Target, adenosine kinase from Methanobrevibacter: MGSVSESSKEDLLVSFDPGQDLGMYDTKKLIDVIENTTILFGNHHEYERILDALEVDLNGLREMGPKILVKTCGASGCEIYSNEDKIKIDAIPTEAIDPTGAGDSYRAGFLSRFLNGESLEESAKFASSVSSFIIQHQGCQTNMPTFDEAFERMNEFY

Starting minibinder, 78 residues: EIYFEVDGGGWFLVVDKKKFSSNIRRLAEIFAEDADDEGKKRMLEELEEIIEKSEDNPEELQFNLLFFLMQASKLLSQ

Predicted structure:
């Protein structure tokens, strides 16, 4: 585990997103990362690869460390697993021209609300709104919304 | 609290709200360790610009900083 301090009991929240390099992790390093992760982000393919590499099912993964699992499913929206809760948030319907950056924008949007004290559901709704801007083309090719633009679209749809 | 940390094969976000801006600068410097000197300079200049322009709006600042770091880490991992 790279920079995460084990000596701290303070309010540390460790978020992990394996990305396309997941296959480069050996199992021992992956276990160490997972055991120290608070929020695990990933799409359904990445989750499948993690479960296969660790030889566990989803319940086994939750028991290893992550308190919150955020699984993005593209046009099907996302599923959030936390302890005894399972939350499903529908995707905002948009034309997906280029999915590049969707995962990163989702995580940025999610954490910006969650770290501000918002619920998992509200955080996911905002994240979905941010991602809906990133994956579409609008005239001048503006990919990143302002906070207010993302907040307004979230409130219009949900 | 919010800390941002990066691992070479992936990356982590460790959060310490009280030190958000300084922790972001430290994370950008860590991200830039693998960049040449010009790339590191550009990355840190972009970070300073975001902080300066968003300083009076905490929600916009946090949003822009998080997105910046995630984009920066993807560029460095290529």

The site has two parts. Binder strand 2 pairs, backbone to backbone, with the target strand from Leu13 to Asp17. Binder helix 3 covers a largely nonpolar patch around target Ala108, Phe126 and Met144, flanked by target Asp104 and Arg113. All structures and binding effects here come from evaluating computer-modelled interfaces, not from measurement. Each design makes substitutions in the baseline, the best binder so far.

Q: What does Glu5Val/Phe12Ile do to the starting binder?

A: Predicted binding is about the same, so the baseline stays. Glu5 only grazes target Ser3, while Phe12 lies against target Val14, Phe16 and Val33. Isoleucine keeps position 12 nonpolar, but the new contacts are uncertain.

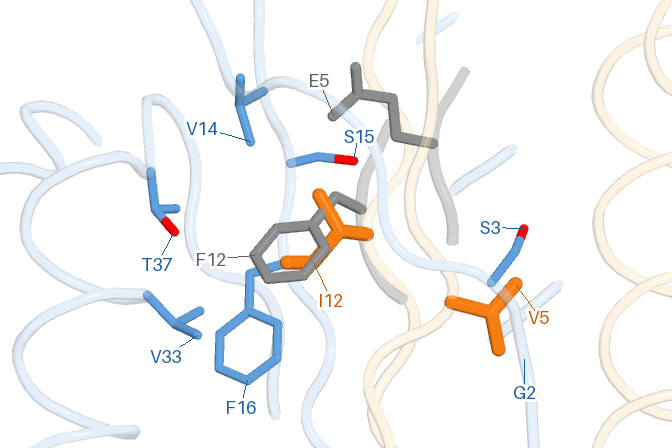
Phe12Ile and Glu5Val, with old side chains gray, new ones orange, and target residues including Ser3, Phe16 and Val33 blue. Here and below, any dashes link polar atoms that lie close in one sampled model; only those that persist from model to model count as bonds in the text.

Q: How does Glu5Ser/Lys17Leu/Phe67Ser fare?

A: Predicted affinity decreases, and the design is dropped. It cannot be placed reliably, but small, polar serine probably cannot replace the Phe67 ring against target Ala108 and Met144. The other substitutions may contribute.

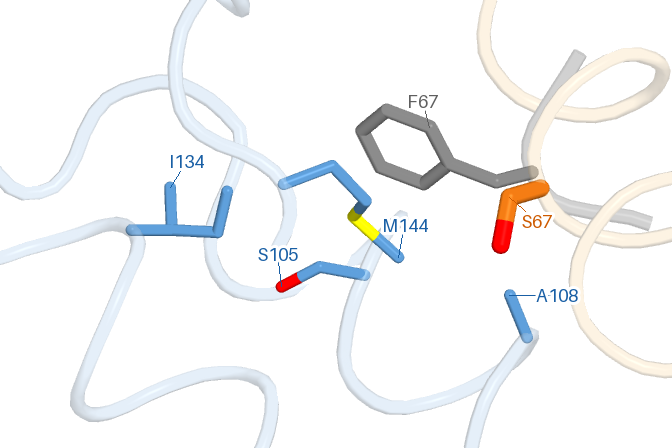
Phe67Ser with target Ser105, Ala108 and Met144.

Q: What follows from Trp11Gln/Leu13Met?

A: The pair is predicted to be harmless, but is not kept. Both strand positions retain their backbone pairing. Gln11 adds hydrogen bonding to target Arg107 and Met13 reaches target Leu111, perhaps offset by losses such as binder Gly10's bond to target Tyr25.

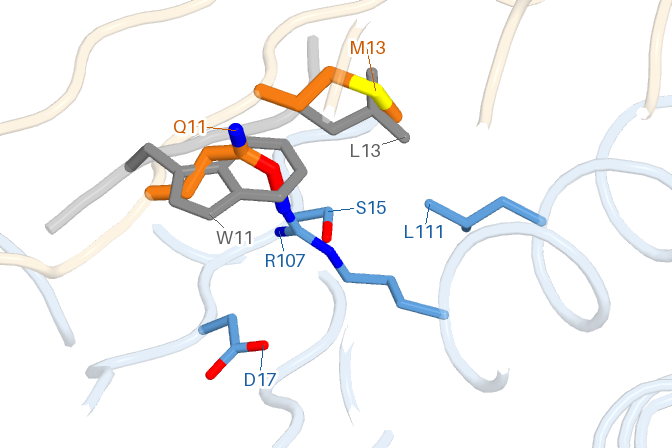
Trp11Gln and Leu13Met with target Ser15, Asp17, Arg107 and Leu111.

Q: What is the effect of Glu1Lys/Lys74Leu?

A: Predicted affinity hardly moves, leaving the baseline in place. Position 1 remains peripheral. Leu74 gives up the salt bridge to target Asp104, suggesting that this charge pair is dispensable.

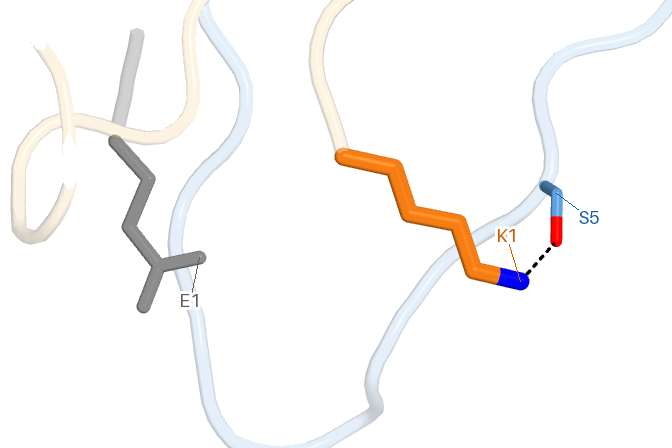
Glu1Lys near target Ser5, with the old binder laid onto the new pose.

Q: How does Lys17Pro/Phe63Leu compare?

A: The modelled interface improves, and this becomes the baseline. Leu63 keeps target Phe126, Val130 and Met144 as neighbours and gains Ala108, while leaving Gly109, Pro145 and Phe147. In the loop, Pro17 has less contact with target Leu115 than lysine does. Leucine may fit the nonpolar pocket more easily, or proline may stiffen the loop; neither is tested alone.

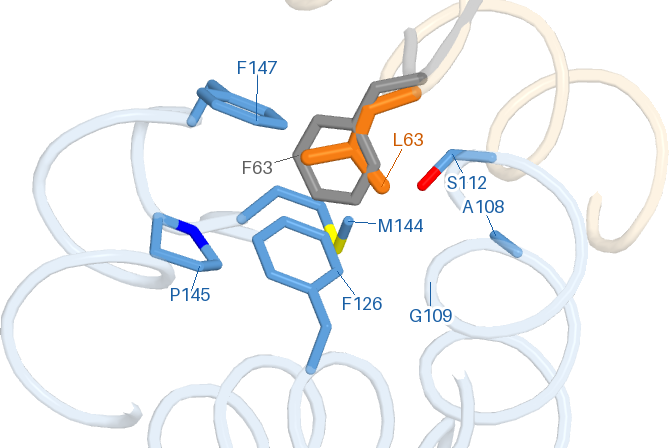
Phe63Leu with target Ala108, Ser112, Phe126 and Met144.

Q: What happens with Glu1Trp/Phe12Trp/Leu13Thr?

A: Predicted binding is similar, and nothing carries forward. No new residue holds a consistent contact, whereas Phe12 meets target Phe16 and Val33, and binder Leu13 pairs with target Ser15. The contacts do not explain this tolerance.

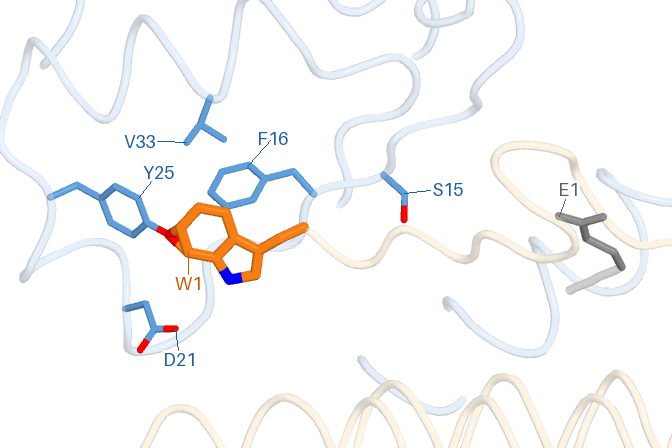
Glu1Trp with target Phe16, Tyr25 and Val33, the old binder overlaid on the new pose.

Q: Where does Glu1Asp/Asp16Gln/Phe67Asp lead?

A: Predicted binding is far weaker, so the baseline stands. No dependable bound arrangement emerges. A likely cause is Asp67, which would put a negative charge where the ring covers target Ala108 and Met144, beside acidic target Asp104.

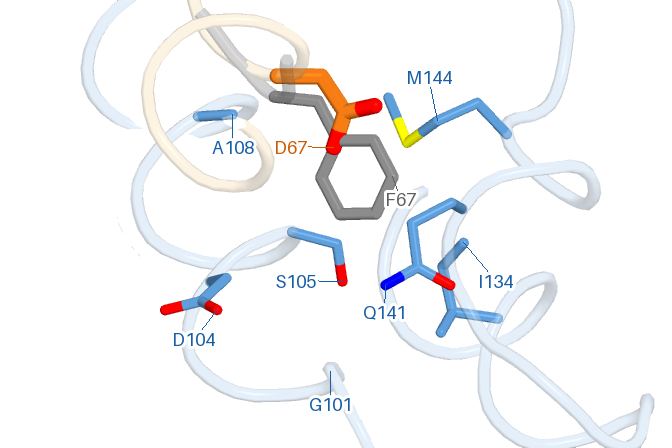
Phe67Asp with target Asp104, Ala108 and Met144.

Q: What does Glu59Gln/Leu63Phe do?

A: It is predicted to impair binding and is discarded, with its placement uncertain. Gln59 lacks the charge for a salt bridge to target Arg113, and Phe63 returns bulk to the pocket by target Phe126. This fits a preference for Leu63 without proving it.

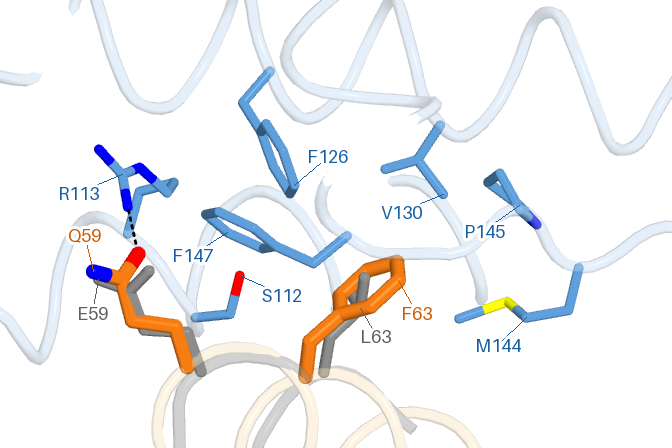
Leu63Phe and Glu59Gln with target Arg113, Phe126 and Phe147.

Q: And Glu60Asp/Leu63Phe/Leu66Tyr?

A: The modelled interface deteriorates sharply, and the design is rejected. Its geometry is unresolved, but rings replacing both leucines may crowd target Ala108 and Ser112. The shorter Asp60 may also miss Glu60's hydrogen bond to the backbone of target Phe147.

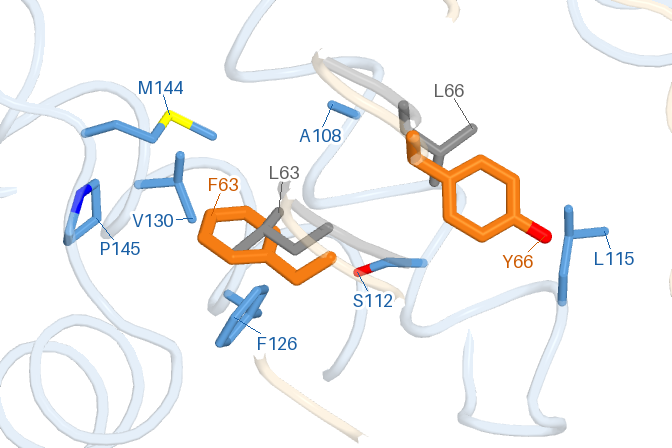
Leu63Phe and Leu66Tyr with target Ala108, Ser112 and Phe126.

Q: How does Gly9Tyr/Glu59Asp/Leu66Phe perform?

A: Predicted affinity is essentially unchanged, and the baseline remains. Asp59 preserves the salt bridge to target Arg113, and Phe66 extends leucine's contacts to target Leu115. Any gain may be cancelled by lost strand pairing at binder Val15 and the broken bridge from binder Asp7 to target Lys29.

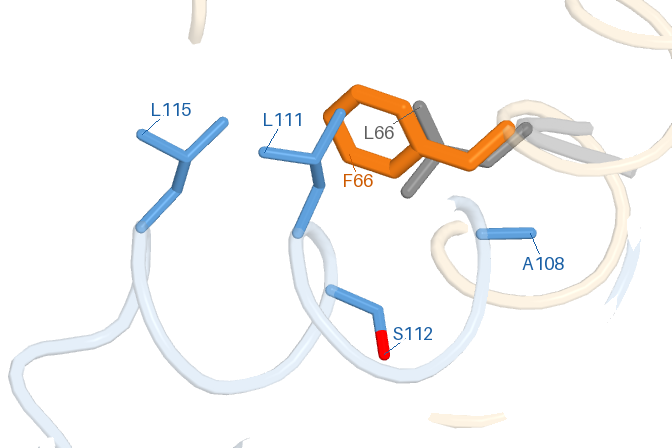
Leu66Phe with target Ala108, Leu111, Ser112 and Leu115.

Q: What comes of Glu59Asp/Phe67Asn/Met70Ile?

A: The set is predicted to be harmless, though it is not adopted. Asn67 retains only target Met144, while Ile70 picks up target Ala108 and Asp59 keeps its salt bridge. The ring at 67 can therefore be spared here, possibly because isoleucine covers some vacated surface.

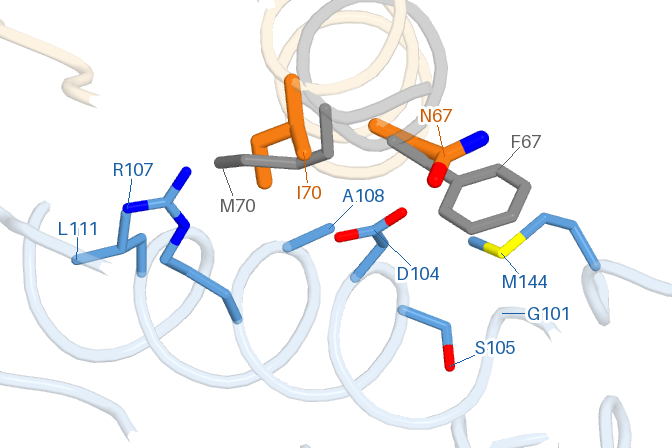
Phe67Asn and Met70Ile with target Asp104, Ala108 and Met144.

Q: What about Glu1Ile/Leu63Arg?

A: Predicted affinity decreases greatly, and the design is set aside. It has no trustworthy placement. Since Glu1 merely brushes target Leu12, the likelier culprit is long, charged Arg63 in the pocket lined by target Phe126, Val130 and Met144.

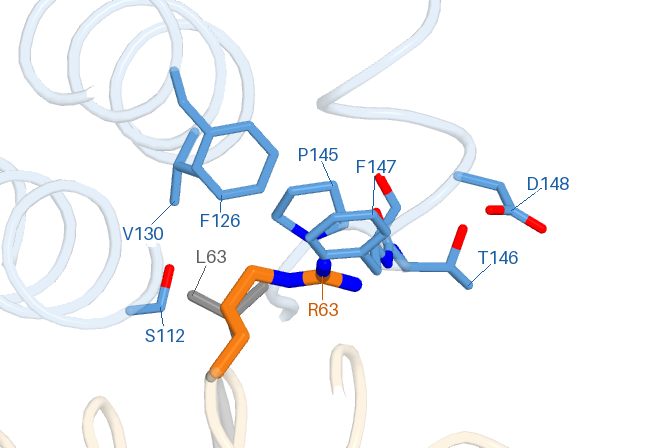
Leu63Arg, laid onto the earlier pose, with target Phe126, Val130 and Phe147.

Q: How does Gly8Phe/Glu59Trp/Phe67Arg turn out?

A: It is predicted to be very harmful and is not kept. The new contacts are unclear. Arg67 may bury a charge against target Ala108 and Met144, Phe8 may strain a glycine-rich turn, and Trp59 cannot form a salt bridge to target Arg113. This design does not separate those effects.

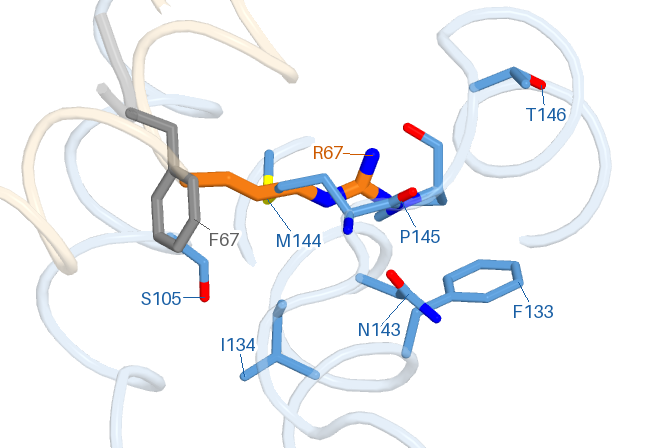
Phe67Arg, laid onto the earlier pose, with target Ser105, Ile134 and Met144.

Q: What results from Val15Ile/Asp16Glu?

A: Predicted binding stays about level, so the baseline holds. Val15's contacts with target Leu13 and Leu115 no longer persist, nor does Asp16's with target Leu12. Why these losses cost so little is not evident.

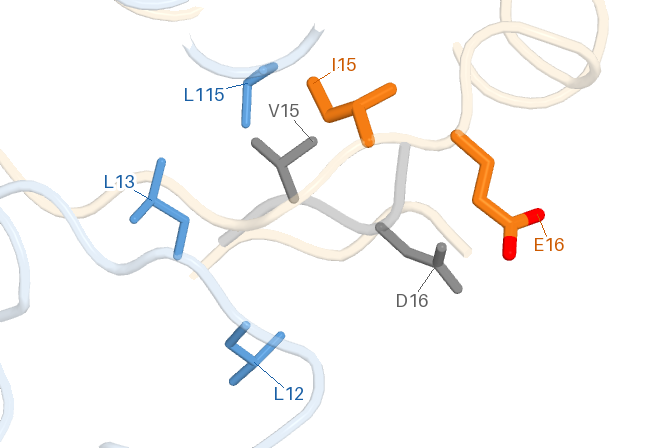
Val15Ile and Asp16Glu with target Leu12, Leu13 and Leu115.

Q: How does Leu13Ala/Val15Ile/Glu59Lys compare?

A: There is little change in predicted affinity, and the design is not retained. Ala13 and Ile15 keep the strand pairing, which uses backbone atoms. Lys59 still rests against target Phe147 but brings a like charge near target Arg113, suggesting that the salt bridge matters little.

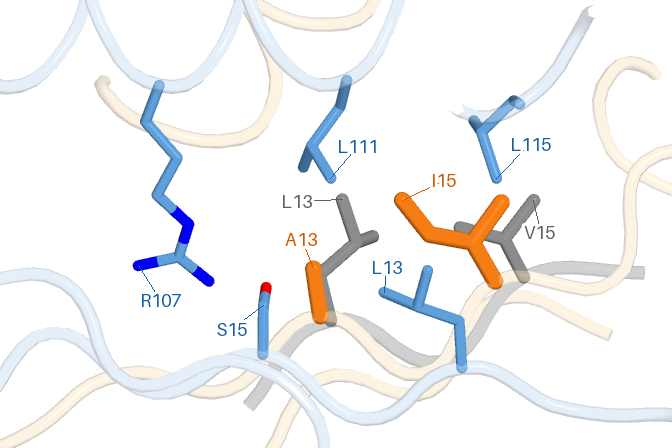
Val15Ile and Leu13Ala with target Leu13, Ser15 and Leu115.

Q: What is the effect of Trp11Gln/Glu59Asp?

A: Predicted binding is stronger, and both substitutions join the baseline. Where tryptophan leans on target Arg107, Gln11 hydrogen-bonds to it and pairs with the backbone of target Asp17. Asp59 keeps glutamate's contacts. Polar bonding may explain the gain, though each substitution also appears in designs with no net change.

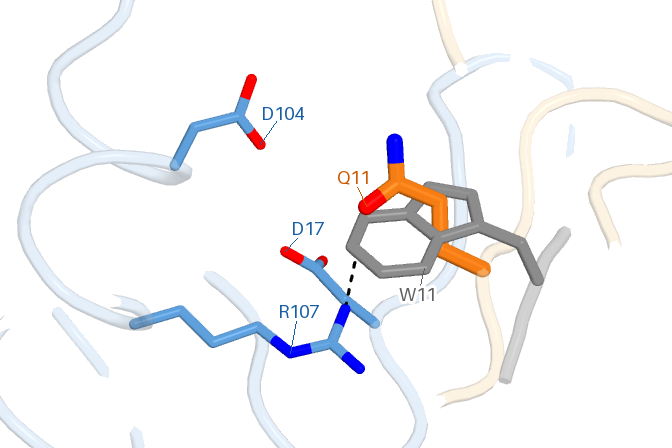
Trp11Gln with target Asp17, Asp104 and Arg107.

Q: What happens with Phe12Tyr/Glu46Gly/Leu66Trp?

A: The modelled interface deteriorates, so the baseline stays. Trp66 trades target Leu111 for Leu115, and binder Leu63 loses target Ala108 and Ser112, as if the large ring displaces the helix. Tyr12 keeps target Phe16 and Val33 but loses Val4. Gly46, without a lasting target contact, may destabilize helix 2.

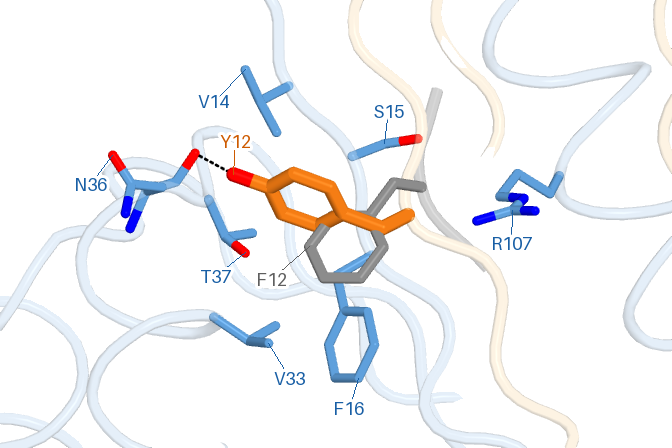
Phe12Tyr with target Val14, Phe16 and Val33.

Q: How does Glu5Thr/Asp16Asn/Asp59Trp fare?

A: Predicted affinity increases greatly, making this the baseline. Trp59 gives up the bridge to target Arg113 and lies against target Asn116 and Phe147. Thr5 loses target Met1 and Asn16 loosens from target Leu12, while binder Pro17 settles against target Leu13 and Leu115. The broad ring may cover this edge better, although removing negative charges could also help. Trp59's earlier poor showing thus probably reflects its companions.

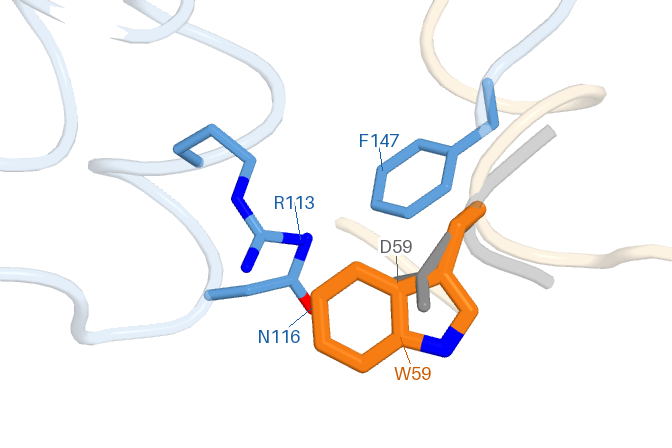
Asp59Trp with target Arg113, Asn116 and Phe147.

Q: What does Asp7Val/Val14Ile/Asn64Tyr do?

A: It is predicted to impair binding severely and is dropped. Val7 loses the salt bridge to target Lys29 and the backbone hydrogen bond to target Tyr25, while Ile14 only skims target Val14. These losses seem to outweigh Tyr64's new contacts with target Met144 and Pro145.

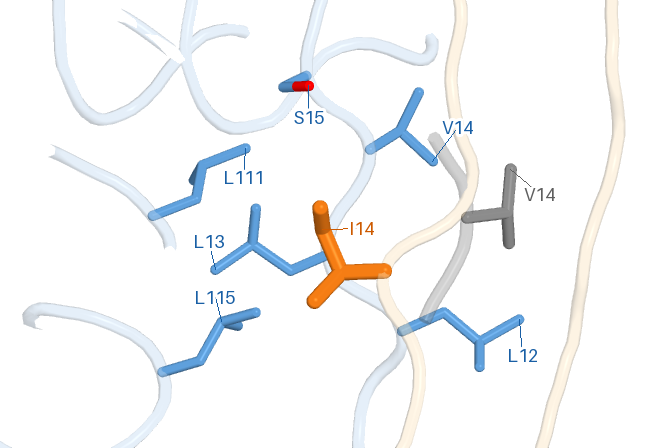
Val14Ile with target Leu12, Leu13 and Val14.

The best design overall carries Glu5Thr/Trp11Gln/Asp16Asn/Lys17Pro/Glu59Trp/Phe63Leu. Its interface is confidently modelled, and its predicted binding is far stronger than the starting binder's.

Final sequence: EIYFTVDGGGQFLVVNPKKFSSNIRRLAEIFAEDADDEGKKRMLEELEEIIEKSEDNPWELQLNLLFFLMQASKLLSQ

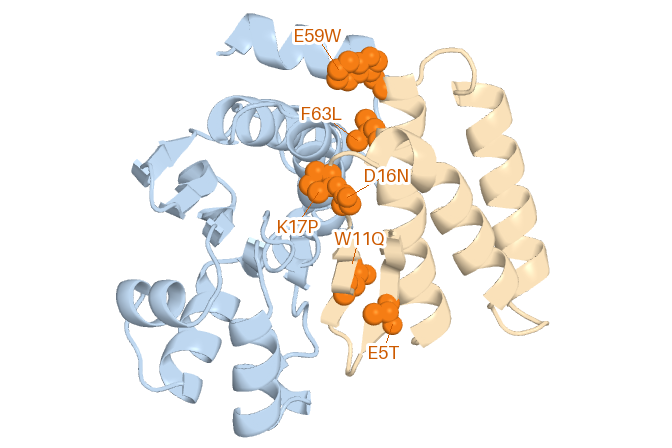
The final complex, with the target pale blue, the binder pale orange and side chains that differ from the start as orange spheres.

The predictions favor a binder whose positions 11, 13 and 15 pair with the target strand, with glutamine at 11 near target Arg107 and a nonpolar residue at 12 facing target Phe16 and Val33. Binder Asp7, opposite target Lys29, and binder Val14 appear worth keeping, as does Pro17 beside target Leu115.

On helix 3, they favor Trp59 and Glu60 against target Phe147, Leu63 in the pocket by target Phe126, and nonpolar Leu66, Phe67 and Met70 around target Ala108. The salt bridges from binder positions 59 and 74 look optional. The predictions disfavor arginine or phenylalanine at 63, tyrosine or tryptophan at 66, and serine or either charge at 67. Because every design combines substitutions, each of these preferences remains an inference.